Scientist: The target is a DUF4031 domain-containing protein: MAVYVDDMRAPYRRMLMCHMLADTDDELHAMAALIGVARRWWQSPEKTSGSHYDICLTKRALAVKAGAVEITLRQASAMNLRRRATGELGPPEEALPWREMFRANARRA

The starting nanobody is: QLQLVESGGGLVQAGGSMRLSCAASRNSNIVAMGWHRQAPGKQRELVAKILDYLIKYADSVKGRFTISRDNTKNTVYLQMNSLKVEDTAVYYCAAELYDSFGKYWGQGTQVTVSS

Computed backbone of the complex, before any changes:
């Protein structure tokens, strides 16, 4: 089981928001419930380019305490692209090299 | 701002064919284009998507619908053959960018399949 939180700091009202992703939706929803984030904050793949929650920094800290892996915003977007292409988020440390190769192959095609 | 303009919808008899088109404004950051549909009383569902060179279809349309892309015009097409009454829906073009979690949507075009 792996849940990830990125380092985005997007203003929303009086909060700063980031993304929370997980290898599966079951893991994602379980972490959201554990840290007290209601399901209505879920950004479904029907509405967005990939399943995630938008969470504030207070909830981010709770997720990290509960075992979420910290990643960068650039890693999160590359992992989401990899999920769109392959079905899997994959390891964060391989995400940026993978995206570079994917973009190079797309230009050839 | 990315804009998506759909065309090609209308009325067609069951068993017939129809071709939808969706043109994007110039934007080199588009990674995926595709079609979703929403029938009355149902949730919007993926019909077909092209992610660079990768293509995916909903099971209900495999073998009947073909998605294609004209890279020179930033345009995606949906060729719909062997249409059934249950294909009746508003069809929406969607686009996704390399570096965001959002989707961009067209205004939708009605496809009505009569028996």
């Amino acid at each position: 089981m792996a849940v990830y939180v990125d380092d985005m700091r997007a203003p929303y009202r009086r909060m700063l928001m980031c993304h929370m992703l997980a290898d599966t939706d079951d893991e994602l929803h379980a972490m959201a419930a554990l840290i007290g984030v209601a399901r209505r904050w879920w950004q479904s793949p029907e509405k967005t380019s990939g399943s995630h929650y938008d969470i504030c920094l207070t909830k981010r800290a709770l997720a990290v305490k509960a075992g979420a892996v910290e990643i960068t915003l650039r890693q999160a977007s590359a992992m989401n692209l990899r999920r769109r292409a392959t079905g899997e988020l994959g390891p964060p440390e391989e995400a940026l090299p993978w995206r570079e190769m994917f973009r190079a192959n797309a230009r050839r095609a | 701002q990315l804009q998506l303009v759909e065309s090609g919808g209308g009325l067609v008899q069951a068993g017939g064919s129809m071709r939808l088109s969706c043109a994007a404004s110039r934007n080199s950051n588009i990674v995926a284009m595709g079609w979703h549909r929403q029938a009355p009383g149902k949730q919007r569902e993926l019909v077909a998507k092209i992610l660079d060179y990768l293509i995916k279809y909903a099971d209900s349309v495999k073998g009947r619908f073909t998605i294609s892309r004209d890279n020179t015009k930033n345009t995606v097409y949906l060729q719909m053959n062997s249409l059934k009454v249950e294909d009746t829906a508003v069809y929406y073009c969607a686009a996704e960018l390399y570096d965001s979690f959002g989707k961009y949507w067209g205004q939708g075009t009605q496809v009505t399949v009569s028996s």

Colleague: All structures and binding changes here come from a computational model, and none is measured.

Scientist: Numbering sequentially along each chain, what does F101Q in the binder's CDR3 do?

Colleague: Predicted binding is far weaker. F101 nestles among target H19, L21, H52, A76, S77 and N80, and its backbone hydrogen bonds to target S49. The model cannot place the mutant reliably, but a polar amide is probably a poor substitute for the ring in this pocket.

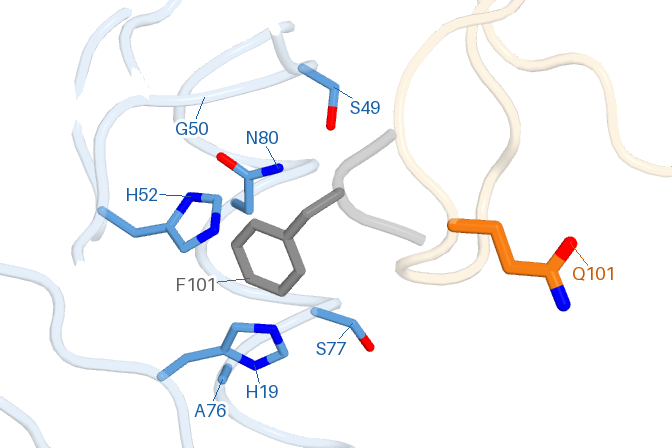
F101Q overlaid on the earlier pose, with the old side chain gray, the new one orange and target residues, including H19, H52 and N80, blue. Only one of the repeated predictions is pictured each time, with dashes for its possible hydrogen bonds; the text follows the consensus of the predictions, so the two can differ.

Scientist: What about K103N, in the same loop?

Colleague: It comes out far behind in the prediction. The lysine hydrogen bonds to the backbone of target P45 and rests against T48 and S49. No dependable pose emerges with asparagine, which may be too short to reach that target loop.

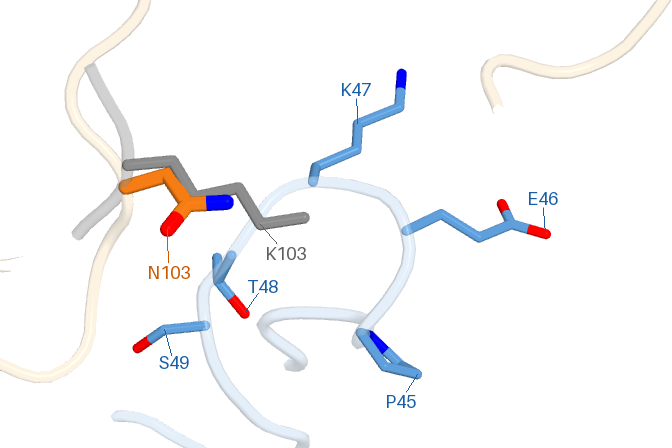
Binder edit K103N beside target residues P45 to S49.

Scientist: And N29D in CDR1?

Colleague: Predicted binding is about the same. Neither side chain keeps a steady contact with the target, and the starting design stays.

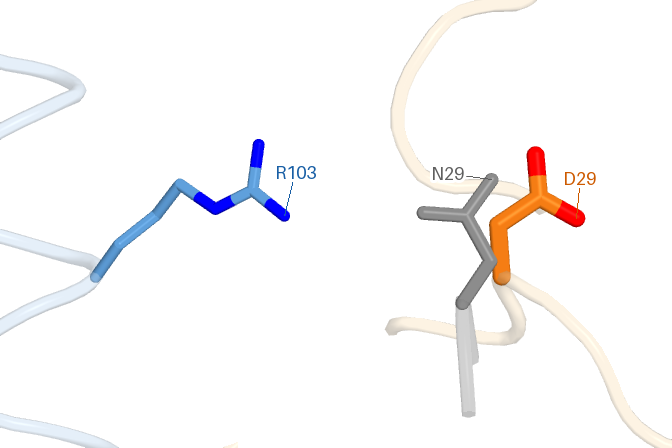
Binder edit N29D with target R103.

Scientist: How does Y53S in CDR2 fare together with E96R in CDR3?

Colleague: This mutant is predicted to bind far worse. Y53 lies against target F102, N105 and A109, while E96 touches target S49 and forms a salt bridge with R84. Serine removes the ring, and arginine would put a positive charge near another. Either could explain why the model finds no convincing pose.

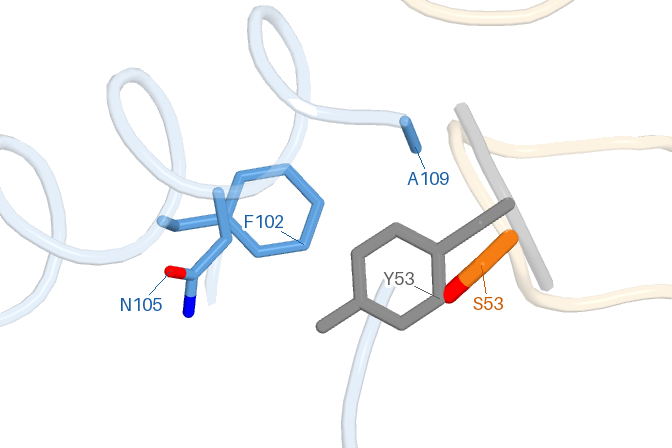
Y53S overlaid on the earlier pose, with target F102, N105 and A109.

Scientist: Suppose L54I in CDR2 is paired with K103N?

Colleague: The pair is predicted to destabilize the complex greatly. L54 originally contacts target A85, and the mutant's placement is uncertain. K103N did similar damage alone, so the result says little about isoleucine.

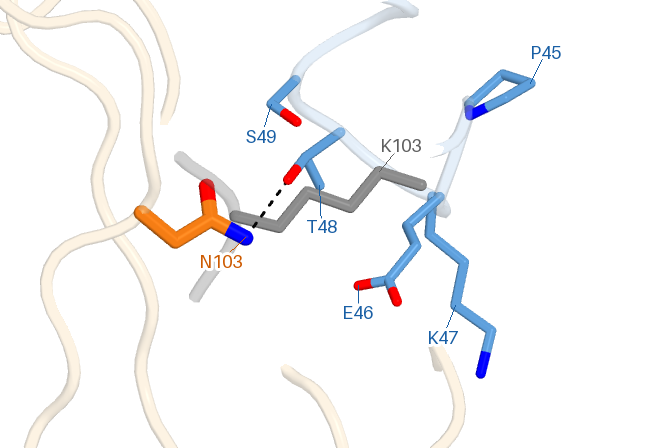
K103N with the target loop from P45 to S49.

Scientist: What does K103R do?

Colleague: Predicted binding is stronger, making this the best design so far. Where lysine hydrogen bonds to the backbone of target P45, arginine reaches the backbones of P45, E46 and T48 and still leans on T48. Its broad guanidinium group seems well suited to a loop offering backbone carbonyls, enough to offset a lost hydrogen bond between the backbone of binder S100 and target S49.

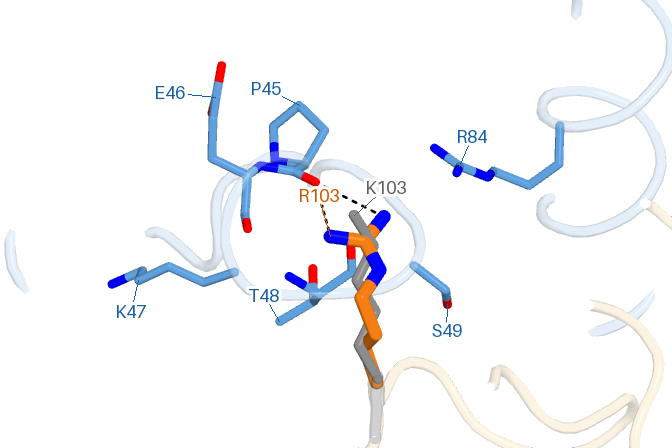
K103R with target P45 to S49 and R84.

Scientist: Keeping that arginine, what if we add L54I and, in CDR3, D99E?

Colleague: The prediction hardly moves, so neither is kept. Isoleucine meets target A85 just as leucine does. D99 only grazes target S77, and the longer glutamate grazes S77 and R99. Both edits preserve the chemistry and add no firm contact.

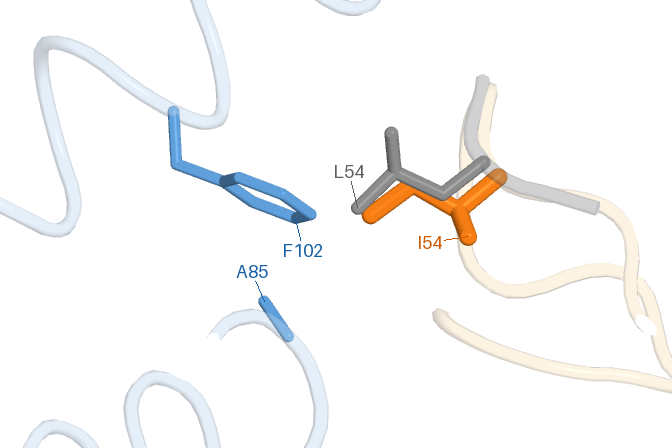
L54I with target A85 and F102.

Scientist: How about Y53R with L54E?

Colleague: That mutant is less likely to bind, by the model. In the best design so far, Y53 covers target F102, N105 and A106, whereas arginine contacts A109 instead. Glutamate loses the leucine's hold on target A85, and binder D52 loses target A106.

There are gains: binder N29 hydrogen bonds to target R103, binder Y98 meets target F102, and binder S100 regains its bond to target S49. Still, charged side chains at these two positions appear to suit this largely nonpolar patch less well, though their effects cannot be separated.

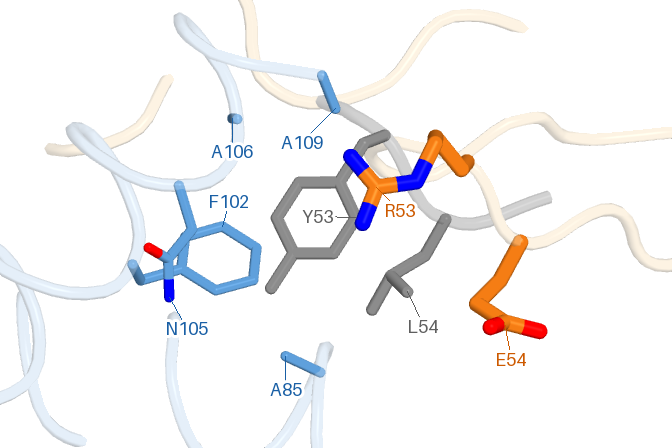
Y53R and L54E with target A85, F102, N105, A106 and A109.

Scientist: What does N29D do now that the binder carries K103R?

Colleague: It comes out about level in the prediction. Position 29 has no lasting target contact with either residue, and the edit is dropped.

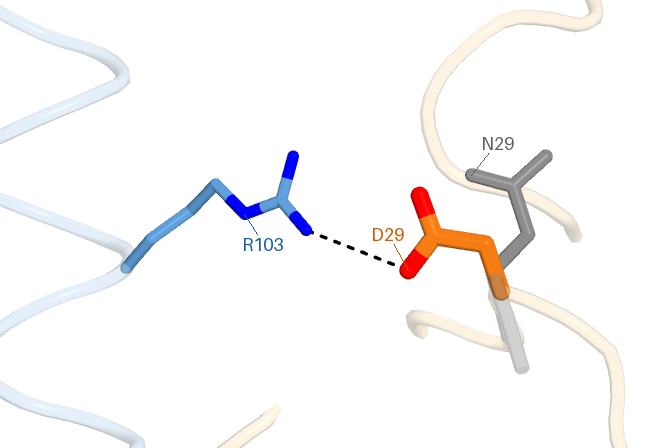
N29D in the binder, shown with the target's R103.

Scientist: And V31L in CDR1?

Colleague: Predicted binding is much weaker. V31 sits against L81 on a target helix. Leucine is also hydrophobic, but longer and differently branched, so it may not fit the space. Without a reliable pose for the mutant, crowding remains an inference.

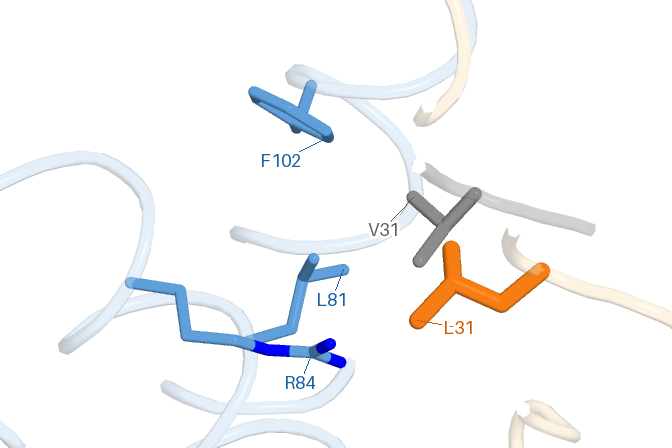
V31L with target L81, R84 and F102.

Scientist: What happens with G102S and R103S together in the binder's CDR3?

Colleague: They fall far behind in the prediction. G102 only brushes target S49, but binder R103 supplies the hydrogen bonds to target P45, E46 and T48. The mutant cannot be placed with confidence. Losing the arginine's reach is the likelier cause, given the result with short asparagine there.

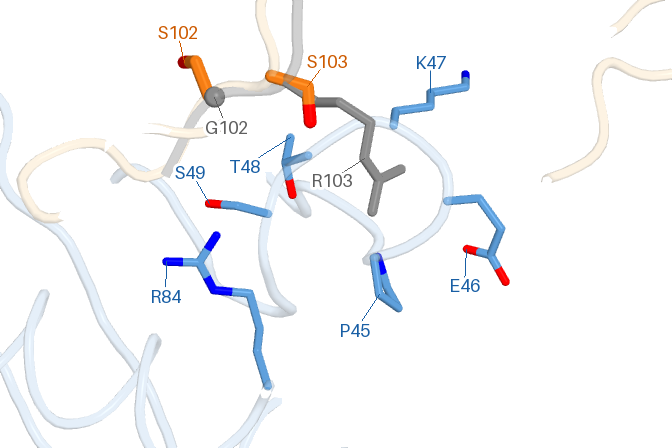
Binder edits R103S and G102S with target P45 to S49 and R84.

Scientist: What about N29D combined with D52G in CDR2?

Colleague: This mutant is predicted to bind better and becomes the best design so far. Binder D29 now forms a salt bridge with target R103. Binder D52 lay against target F102 and A106, which glycine only skims. Removing a carboxylate from that nonpolar surface may help, and may let D29 settle near the arginine. N29D alone made no clear difference, but without D52G alone we cannot tell whether glycine suffices or the edits cooperate.

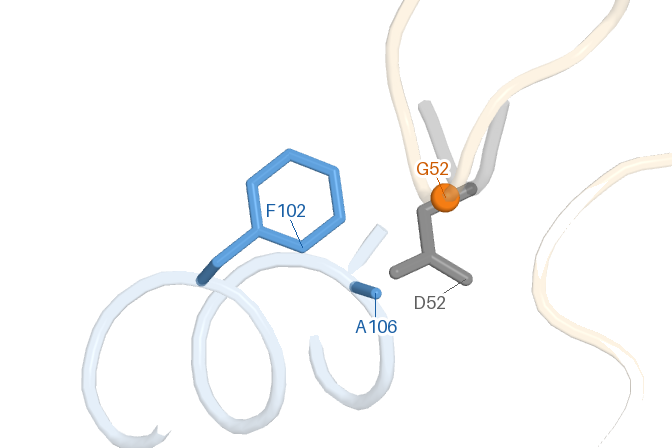
D52G with target F102 and A106.

Scientist: With those edits kept, what does G102S do by itself?

Colleague: It is predicted to stabilize the complex, so it joins the best design so far. Serine, like glycine, makes only glancing contact with target S49, so the contacts do not explain the gain. The result does point further toward R103S as the problem in the earlier pair, although the background differs.

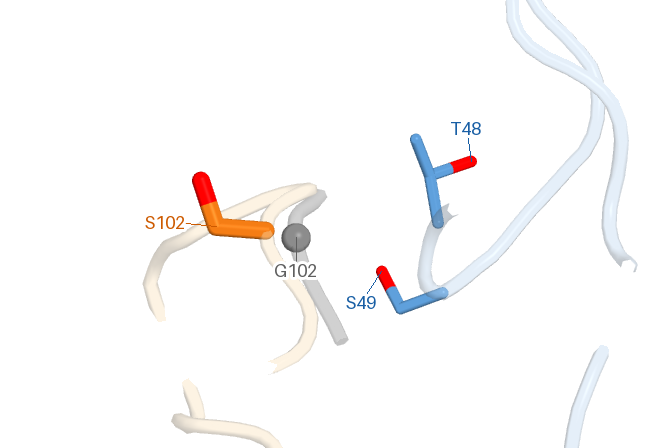
G102S with target T48 and S49.

Scientist: How does G52Y fare alongside Y98W in CDR3?

Colleague: By the model, it is far less likely to bind. The new tyrosine presses against target F102, R103 and A106, and tryptophan keeps Y98's contacts with target L81, R99 and R103. However, binder V31 loses target L81. The added bulk, from either edit or both, may shift the binder off that contact.

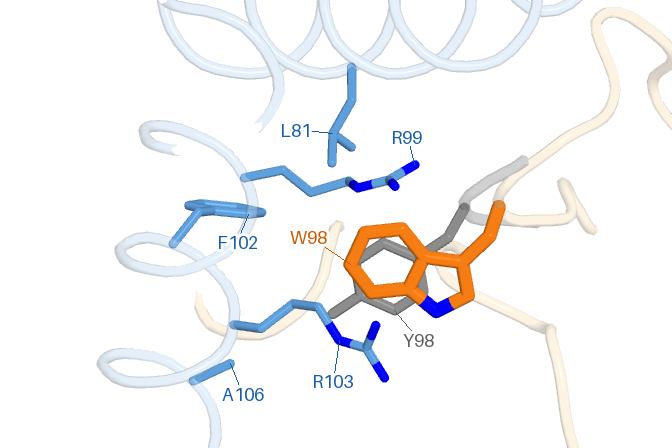
Y98W with target L81, R99, F102, R103 and A106.

Scientist: And L54F alone?

Colleague: Predicted binding is weaker. Leucine contacts target A85, while phenylalanine meets target F102 instead, and binder Y53 picks up target A109. Staying against A85 may matter more: isoleucine kept that contact in a mutant that came out level, and glutamate lost it in one that fell behind.

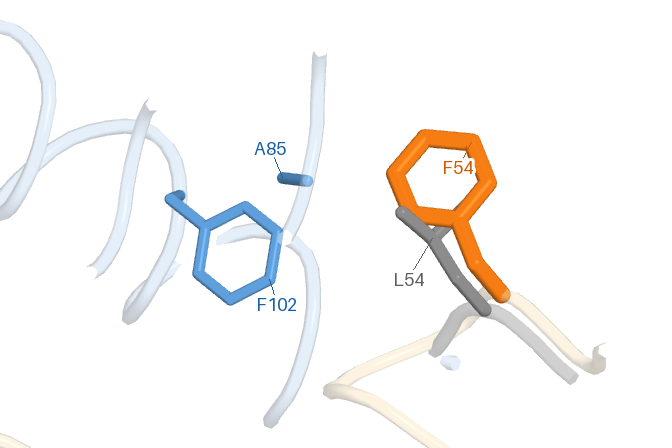
L54F with target A85 and F102.

Scientist: What about L51I in CDR2 with F101L?

Colleague: The pair is predicted to bind worse. L51 touches target R84 and A85, but isoleucine keeps only R84. Leucine at 101 retains the backbone hydrogen bonds to target S49 and much of the pocket, yet no longer reaches target L21 or A76. Binder Y98 also loses target L81, while binder L54 gains target F102. Looser packing at either edited site could be responsible.

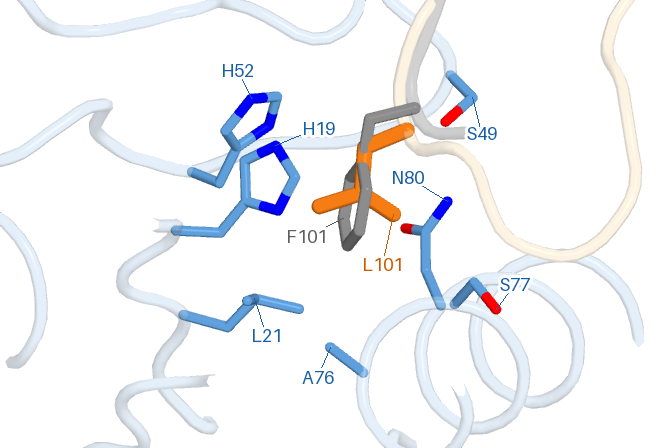
F101L with target H19, L21, S49, H52, A76, S77 and N80.

Scientist: Which design is best overall?

Colleague: The one carrying N29D, D52G, G102S and K103R. It is predicted to bind far better than the start, with moderate confidence in the modelled interface. Its sequence is: QLQLVESGGGLVQAGGSMRLSCAASRNSDIVAMGWHRQAPGKQRELVAKILGYLIKYADSVKGRFTISRDNTKNTVYLQMNSLKVEDTAVYYCAAELYDSFSRYWGQGTQVTVSS

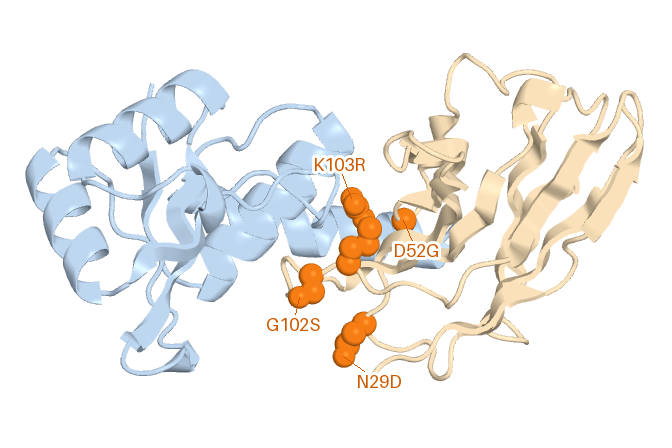
The final complex, with the target pale blue, the binder pale orange and side chains that differ from the start as orange spheres.

Scientist: So what does this target want from a binder?

Colleague: In CDR3, the predictions favor phenylalanine at 101 to fill the pocket around target H19, L21 and A76, and arginine at 103 to hydrogen bond with the backbone of target P45, E46 and T48. Serine is favored over glycine between them. Acidic residues complement the target's arginines: in the final model, binder E96 pairs with R84 and binder D99 with R99, though neither is tested alone.

Against the target's helices, the favored design has a compact valine at 31, leucines at 51 and 54, and tyrosines at 53 and 98, with glycine at 52 accompanied by aspartate at 29. The predictions argue against short side chains at binder 103, losing the ring at 101, and enlarging 31 or 54. Less certainly, because the edits came in pairs, they also disfavor charges at 53 and 54, charge reversal at 96, and extra bulk at 52 and 98.